# Fitting a nanobody to the bS18 acetyltransferase

The surface this nanobody covers spans a short helix, several strands and neighbouring loops of [ribosomal protein bS18]-alanine N-acetyltransferase from Pseudomonadota.

Target sequence: MSAPQRSPASVRQRGGAAAPGHGLRLRPMTAADLDAVIEIEHAAYGFPWTRGNFVDSLAAGHRGELLVHANGSVIGYCLAMRGVDEMHLLNLTVAPRHQRQGHACRLLDALERHCRALGIGRIWLEVRMSNAGARRLYLRRGFVETGLRRGYYPAGAAGREDALVMQLELPAGRSDAPSDALDR

Starting nanobody: QVQLVETGGGLVQAGGSLRLSCAASGRGFRMYAMAWFRQAPGTEREFVALIDYQGYPEYADSVKGRFVISRDNDKNMAYLQMNSLKSEDTAIYYCGAGNPFGGYDGRPVSEYQYWGQGTQVTVSS

Co-folded model of the target and the binder:
Amino acid sequence: MSAPQRSPASVRQRGGAAAPGHGLRLRPMTAADLDAVIEIEHAAYGFPWTRGNFVDSLAAGHRGELLVHANGSVIGYCLAMRGVDEMHLLNLTVAPRHQRQGHACRLLDALERHCRALGIGRIWLEVRMSNAGARRLYLRRGFVETGLRRGYYPAGAAGREDALVMQLELPAGRSDAPSDALDR
Amino acid sequence: QVQLVETGGGLVQAGGSLRLSCAASGRGFRMYAMAWFRQAPGTEREFVALIDYQGYPEYADSVKGRFVISRDNDKNMAYLQMNSLKSEDTAIYYCGAGNPFGGYDGRPVSEYQYWGQGTQVTVSS
């Protein structure tokens, strides 16, 4: 039985910064989006999240964000949960037919902007050791490897797969308030 | 918002076992880390065990090999099976729910936003 325990899934990006998104919009995920999201999730992964995971993520107040084409179709999505001073990237997914077009970077840019607006200084994630595309993307974005969780992910009847733990430090941004990080 | 209620505490002889349960109400249980902390009189609340939203457990060194944390997402329950109990395990045990970070440090109390009322475990020698 596949478990609903996954880090951000495999994504493919052209190198460098994401191209400007003509006809693309970022907007919050809601329960009404879940039929489309689940279809993409099942197409993208051998061990997809269940509908229950998405429902519970939204109910827990996690940040769910969609990247949507002007014609209304969902291109990809990002789910993250805020903790104290850190953001845990739970799921970053681009539909297979839309990969290699910079969309994962657009979703990551939005998450980073949100973190900076909230004063959150670090994003962290788990990723399958076998997910070379996602690992390469995260390295190019400045994530660094910080740990390993042995046997974290299901890998079929014969075994389990390790998770690589990666973190991205976000530099302190300027504040509108006098509370600067200087006196922390 | 999540409410947590612990049950299963009581008096047990050293070497014995107890199973604590934490029932969660409210939505979002599958996506929280669940943890057990304990507090003996005159001490700070100390980390015992956590299980993250994916079911990966971590334990304080003092309980490794004796305690087992688990979760049942269909029932919105977390459990702490406590075996080979020692008098040093005597404490009020609290269930917490939250979003611990980094895979390395879900142990601070500040990582948990919701707490139960606690259940007393007393281990007699």

Every structure and binding outcome here is a computer prediction, not a measurement. Numbering is sequential along each chain, with no antibody scheme. Mutations are always in the binder, and each variant is built on and compared with the current lead, initially the starting nanobody.

## 1. Y53F and Y104N

Problem: Y53 in CDR2 rests on target L90, and Y104 in CDR3 hydrogen-bonds to the backbone of target T146. Is the Y53F/Y104N variant predicted to be the better binder?

Solution: No, it is predicted to be worse. The model finds no reliable pose, so new contacts cannot be read. Losing either hydroxyl, or the ring at 104, could be responsible.

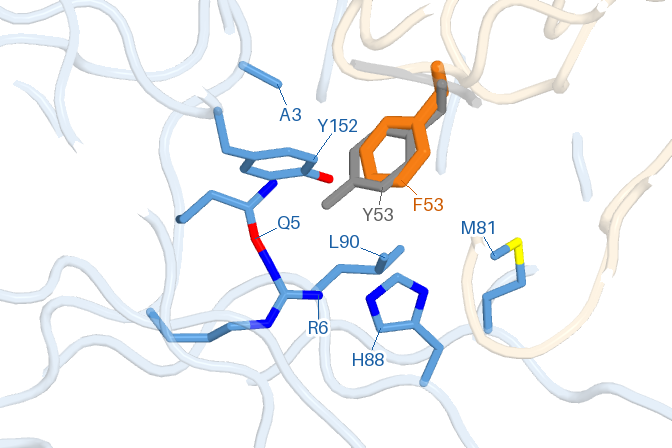
Y53F near target M81, H88 and L90, with the old side chain gray, the new one orange and target residues blue. In every panel, a dashed line is a polar contact in that particular model; the text goes by what most predictions agree on, which may be fewer bonds.

## 2. G28L and D52E

Problem: G28 in CDR1 grazes target D56, A59 and A60. D52 in CDR2 forms a salt bridge with target R149 and a hydrogen bond with Y152, close to the like-charged E126. In the model, do G28L and D52E tighten or loosen the complex?

Solution: They loosen the modelled complex, leaving the pose uncertain. Glutamate keeps the charge but may overreach aspartate's partners, or leucine may crowd the helix.

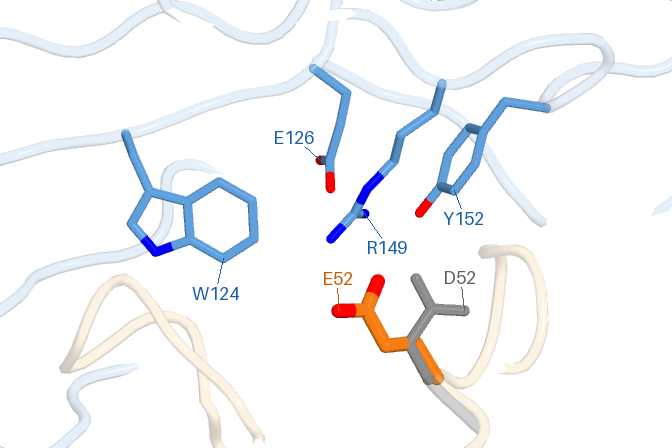
D52E overlaid on the earlier pose, with target E126, R149 and Y152.

## 3. Y56E and G102W

Problem: Y56 in CDR2 lies against target R149 and Y152, while G102 in CDR3 has no regular partner. Is the Y56E/G102W variant expected to bind less well than the current lead?

Solution: Yes, weaker binding is predicted, and no clear pose emerges. Glutamate could pair with arginine but lacks a flat packing face, and tryptophan may not fit the loop.

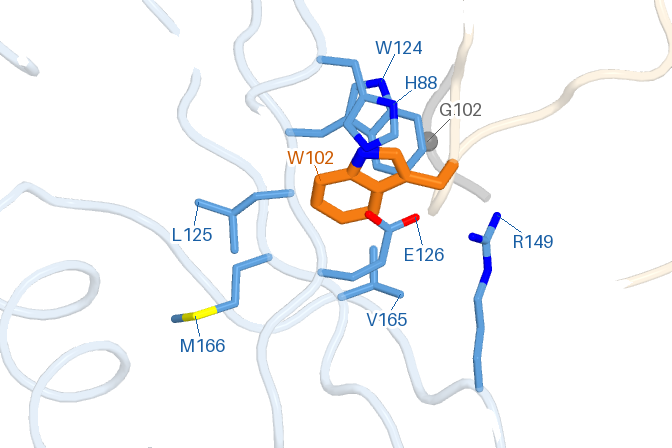
G102W overlaid on the earlier pose, with target H88, W124 and R149.

## 4. Q54G

Problem: Q54 in CDR2 both touches and hydrogen-bonds to target Y152. Would Q54G likely compromise the binder's modelled hold?

Solution: Yes, a weaker hold is predicted, with no dependable placement. This lone mutation suggests that position 54 needs a side chain reaching Y152, although glycine may also slacken the loop.

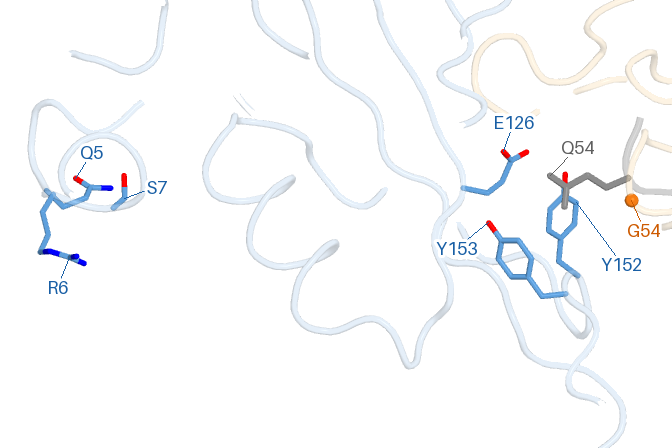
Q54G near target Y152 and Y153.

## 5. G28R and Y56G

Problem: Binder G28 skims the target helix, and Y56 covers target R149 and Y152. With G28R and Y56G, is the binder predicted to become less sticky?

Solution: Yes, it is less sticky in the model, and its position is unresolved. Removing the ring plausibly costs packing, but the bulky arginine could also contribute.

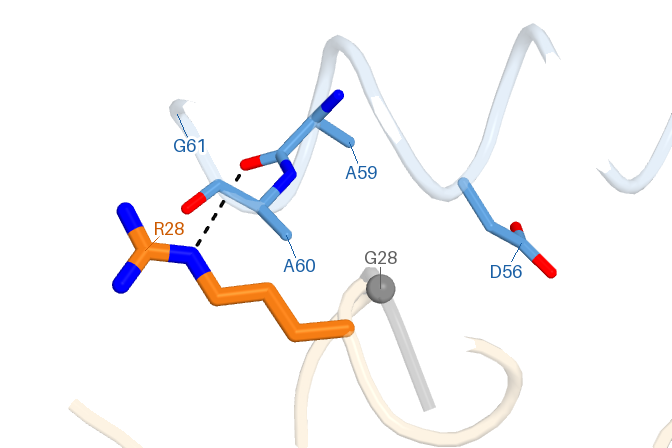
G28R beside target D56, A59 and A60.

## 6. D52Y and G55A

Problem: Binder D52 engages target R149 and Y152, while G55 in CDR2 makes no lasting contact. Is the D52Y/G55A variant predicted to bind better?

Solution: No, it is predicted to bind worse and lacks a trustworthy pose. Tyrosine cannot form the salt bridge, a plausible cause, though alanine's effect is not isolated.

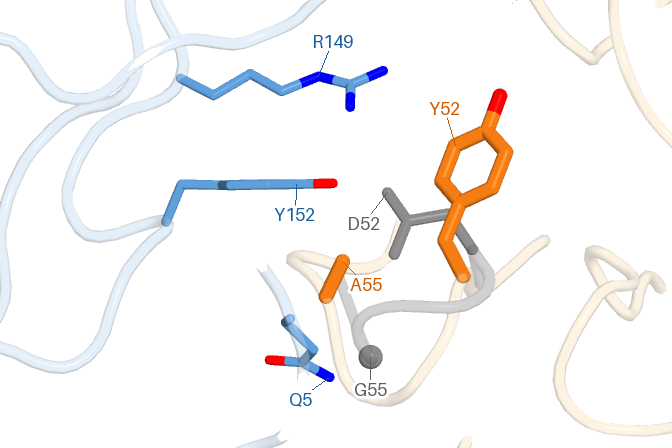
D52Y and G55A overlaid on the earlier pose, with target R149 and Y152.

## 7. F29Q and D52I

Problem: F29 in CDR1 just brushes target D56, and binder D52 pairs with target R149. Do F29Q and D52I tighten or loosen the modelled complex?

Solution: They loosen it, and the model settles on no pose. Isoleucine offers neither charge nor hydrogen bonding. Every replacement of D52 fares worse, suggesting a need for a short acid, but each comes with a second mutation.

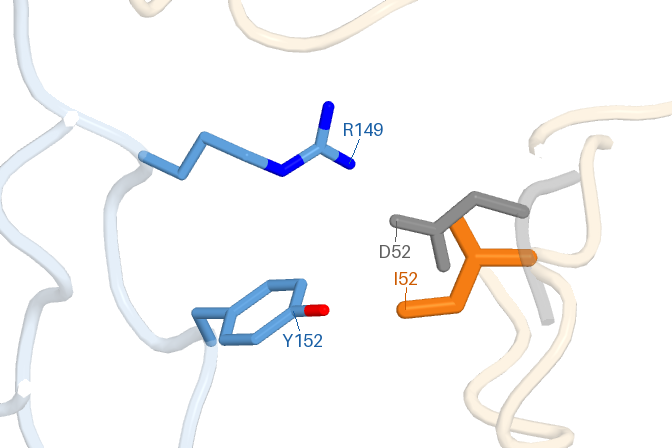
D52I near target R149 and Y152.

## 8. G55E

Problem: Binder G55 has no consistent contact with the target. Is the G55E variant expected to bind less well?

Solution: No, better binding is predicted, and G55E enters the current lead. E55 has no consistent partner either, so its contacts do not explain the gain. An effect on loop shape or overall charge is possible.

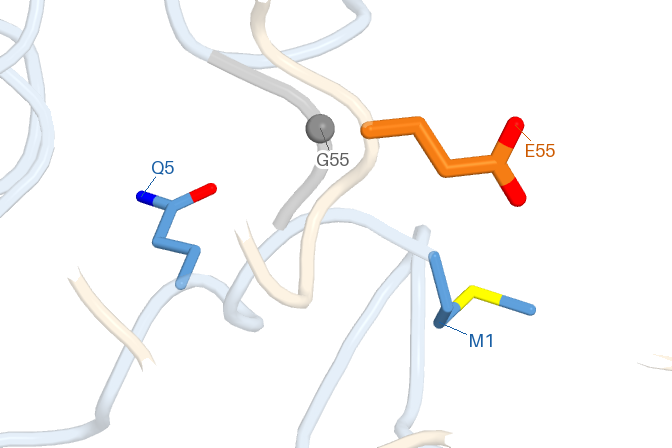
G55E with target M1 and Q5.

## 9. F29I and Y104V

Problem: Binder F29 lightly touches target D56. Binder Y104 now sits against target H88, W124, R149 and V165 and hydrogen-bonds to E126. Would F29I and Y104V likely compromise the modelled hold?

Solution: Yes, the predicted hold is far weaker, with no credible pose. Valine is probably too short to span the tyrosine's patch, while F29I might disturb CDR1.

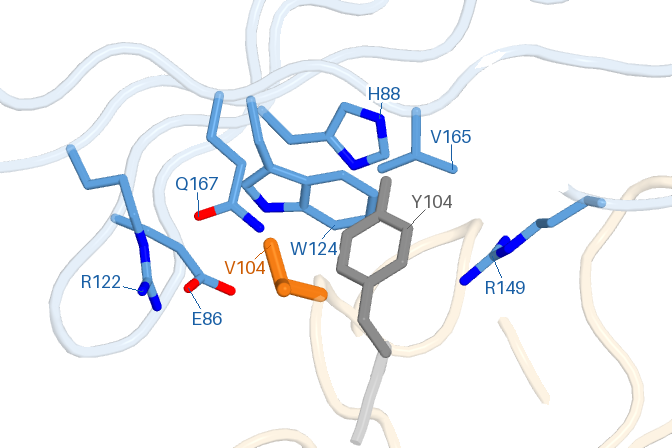
Y104V near target H88, W124, R149 and V165.

## 10. Q54R and P100E

Problem: Binder Q54 touches target S2, A3 and Y152, hydrogen-bonding to Y152 and the A3 backbone. P100 in CDR3 rests on target M81 and L90. With Q54R and P100E, is the binder predicted to become less sticky?

Solution: No, it is predicted to be stickier, and both mutations join the current lead. R54 lies against target Y152 and Y153, and E100 against G83. Binder N99 leaves target M81 to hydrogen-bond with H62 and the A60 backbone, and binder E111 is no longer near the like-charged target E86. Arginine's long, cationic side chain suits aromatic rings, but either mutation could supply the gain.

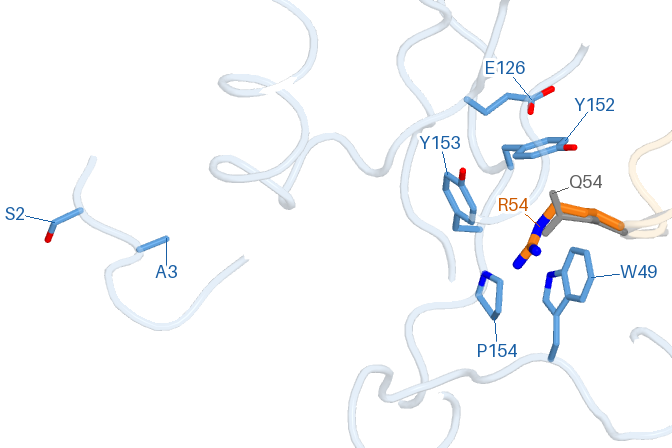
Q54R beside target Y152 and Y153.

## 11. R27L and Y104I

Problem: R27 in CDR1 leans on target A59, and binder Y104 on target W124, V165 and Q167. Is the R27L/Y104I variant predicted to be the better binder?

Solution: No, it is predicted to be worse. The pose shifts, and L27 keeps its contact with A59, but I104 finds no stable partner. Binder N99 trades its bond to target H62 for contact with M81. The lost ring at 104 seems the likelier cause.

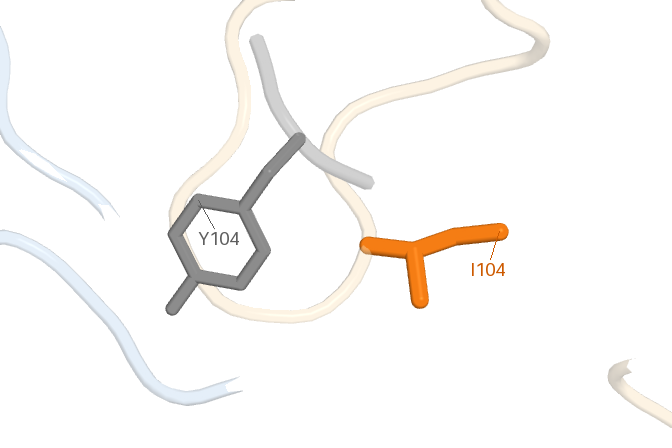
Y104I with the old binder overlaid on the new pose and no target residue close enough to draw.

## 12. G102H and G103N

Problem: Binder G102 grazes target G83, V84, E86 and R122, and the backbone of binder G103 hydrogen-bonds to E86. Do G102H and G103N tighten or loosen the modelled complex?

Solution: Neither, as predicted binding is about the same, and the current lead stays. H102 meets target W124 and hydrogen-bonds to Q167, but N103 loses contact and binder Y104 leaves W124. Binder N99 changes partners, and binder R107 approaches the like-charged target R149. Gains and losses apparently cancel.

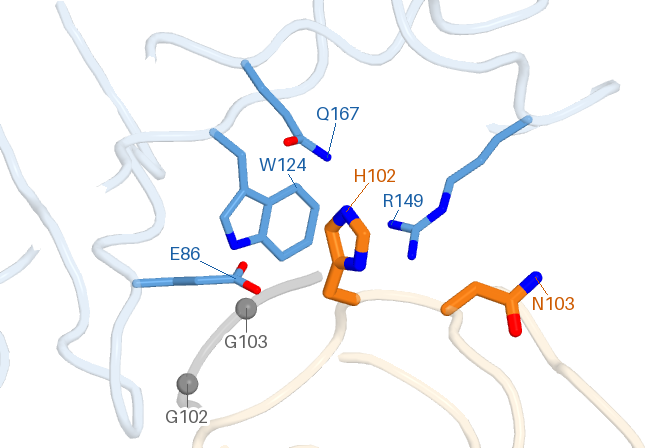
G102H and G103N near target E86, W124 and Q167, with the old binder overlaid on the new pose.

## 13. G28K and F101Y

Problem: Binder G28 skims the target helix, and F101 in CDR3 only brushes target R82, G83, V84 and E86. Is the G28K/F101Y variant expected to bind less well?

Solution: Yes, much weaker binding is predicted, with no settled pose. Such light contacts hardly explain the drop. Every variant enlarging G28 fares worse, hinting that glycine's size or flexibility matters, though it is never changed alone.

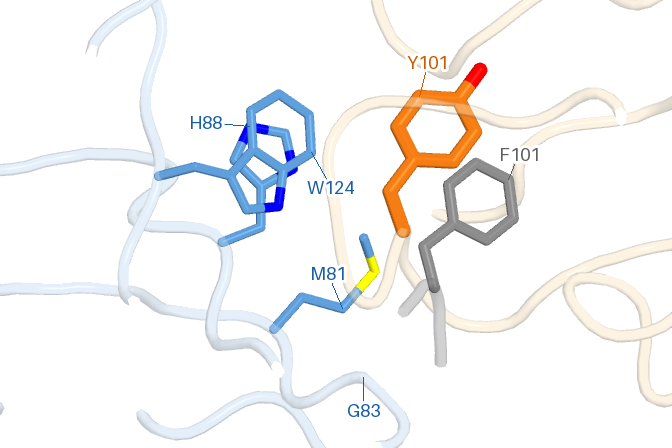
F101Y overlaid on the earlier pose, with target M81, G83 and W124.

## 14. Y56E and G102H

Problem: Binder Y56 lies on target R149 and Y152 and hydrogen-bonds to the R150 backbone, while binder G102 lightly touches the target loop around V84. Would Y56E and G102H likely compromise the modelled hold?

Solution: Yes, severely in the prediction, which yields no reliable pose. Since G102H is tolerated alongside G103N, suspicion falls on losing the Y56 ring, consistent with variants 3 and 5.

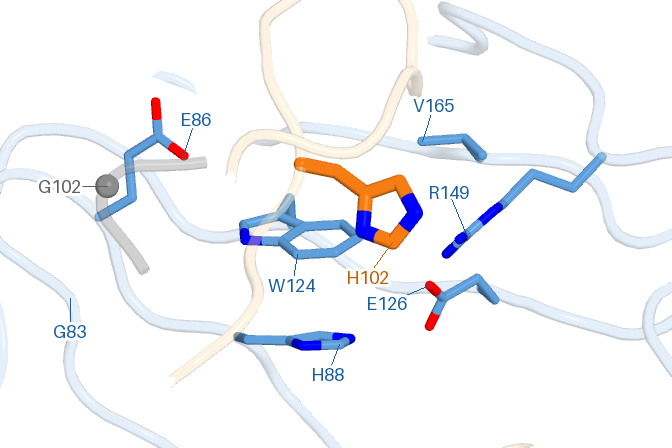
G102H overlaid on the earlier pose, with target G83, E86 and W124.

## 15. Y104R

Problem: Binder Y104 rests on target W124, V165 and Q167. With Y104R, is the binder predicted to become less sticky?

Solution: No, it is about equally sticky in the model, and the mutation is not kept. The pose shifts, and R104 forms a salt bridge with target E169, near the like-charged R122. Binder E100 pairs with target R149, while binder N99 loses its bonds to target A60 and H62. The new salt bridges may offset the lost contacts.

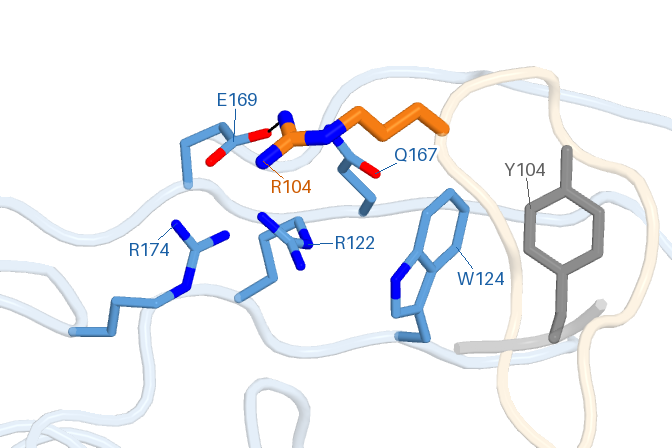
Y104R near target R122, W124 and E169, with the old binder overlaid on the new pose.

## 16. P57T and F101P

Problem: P57 in CDR2 has no regular target partner, and binder F101 grazes target R82, G83, V84 and E86. Is the P57T/F101P variant predicted to be the better binder?

Solution: Yes, it is predicted to be better and becomes the current lead. T57 has no regular partner either, but P101 nestles against target M81 and G83 and makes a backbone-to-backbone hydrogen bond with V84. The gain comes despite binder Y32, Y56 and E58 losing links to target A60, R150 and R149, respectively. Proline may hold CDR3 in a fitting shape, although T57 could help indirectly.

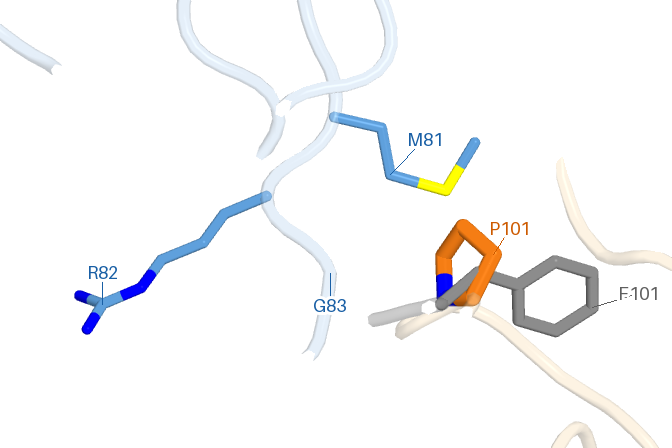
F101P beside target M81, R82 and G83.

## 17. Y53F and Y104R

Problem: Binder Y53 contacts target W49 and L90, and Y104 now lies on target W124, R149 and V165. Do Y53F and Y104R tighten or loosen the modelled complex?

Solution: They loosen it in the model. F53 keeps both contacts, while R104 gives up the tyrosine's packing for a salt bridge with target E86, near the like-charged R122. Binder R54 gains a hydrogen bond to target Y152, but binder D52 loses its salt bridge to target R149 and P101 leaves target M81. These losses probably outweigh the new bonds.

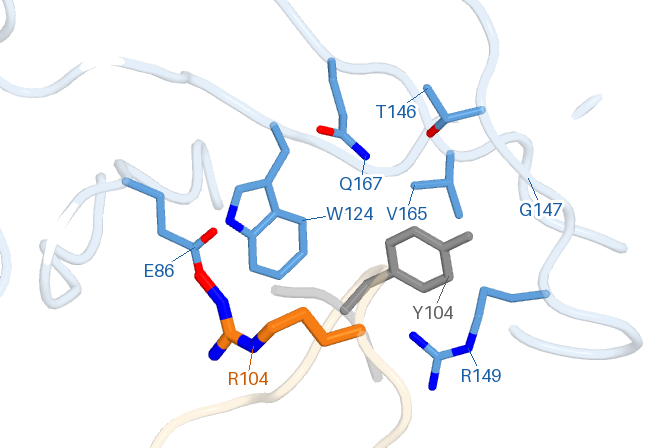
Y104R among target E86, W124, R149 and V165.

## 18. Y104R

Problem: Binder Y104 covers target W124, R149 and V165 in the lead carrying P57T and F101P. Is the variant with Y104R alone expected to bind less well?

Solution: Yes, far weaker binding is predicted. R104 pairs with target E86 and the pose shifts. The backbones of binder G102 and G103 gain bonds to target R149 and E126, but binder F29 loses its backbone bond to target D56, and P101 leaves target M81. The same mutation makes little difference in variant 15, so its cost seems to depend on the surrounding loop, perhaps because the CDR3 carrying P101 adapts less readily.

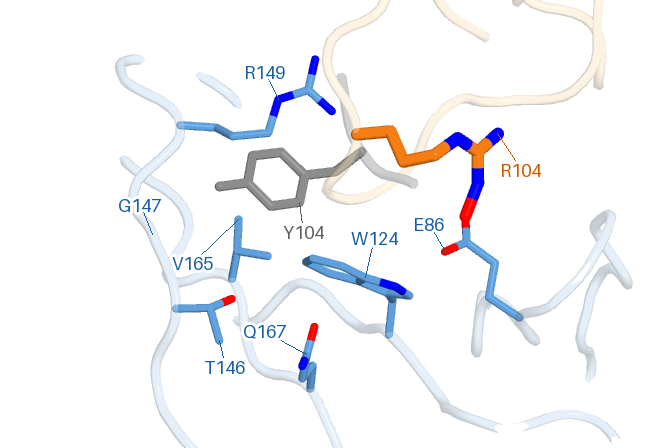
Y104R with target E86, W124, R149 and V165.

## What this target wants

The best design is variant 16, carrying Q54R, G55E, P57T, P100E and F101P. It is predicted to bind far better than the start, with a confidently modelled interface.

Final sequence: QVQLVETGGGLVQAGGSLRLSCAASGRGFRMYAMAWFRQAPGTEREFVALIDYREYTEYADSVKGRFVISRDNDKNMAYLQMNSLKSEDTAIYYCGAGNEPGGYDGRPVSEYQYWGQGTQVTVSS

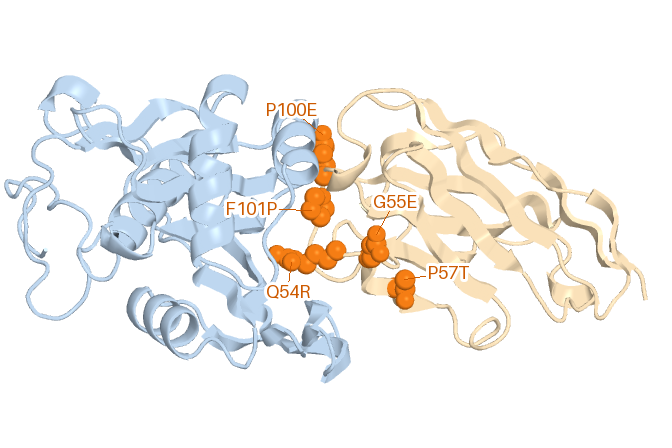
The whole final complex, with the target pale blue, the binder pale orange and side chains that differ from the start as orange spheres.

In CDR1, the predicted interface rests on R30, which forms a salt bridge with target D56, and M31, which sits among target W49, N53, S57 and H62. Neither is mutated, so their importance is inferred from contacts. Binder R27 touches target A59, and the F29 backbone bonds to target D56.

In CDR2, the predictions favor a short acid at 52 for target R149 and Y152, a ring at 53 against target W49 and L90, a long side chain at 54 along target Y152 and Y153, and tyrosine at 56 over target R149 and Y152. They also favor glutamate at 55, for reasons the contacts leave open.

In CDR3, they favor proline at 101 against target M81, G83 and V84, and tyrosine at 104 on target W124, R149 and V165. The gains with R54 and P101 come together with E100 and T57, respectively, so these are best kept as pairs.

The predictions argue against glycine at 54, and against trading the ring at 104 for a salt bridge once CDR3 carries P101. More tentatively, since these changes always come in pairs, they argue against enlarging G28, replacing F29, D52 or Y56, or putting a smaller side chain at 104.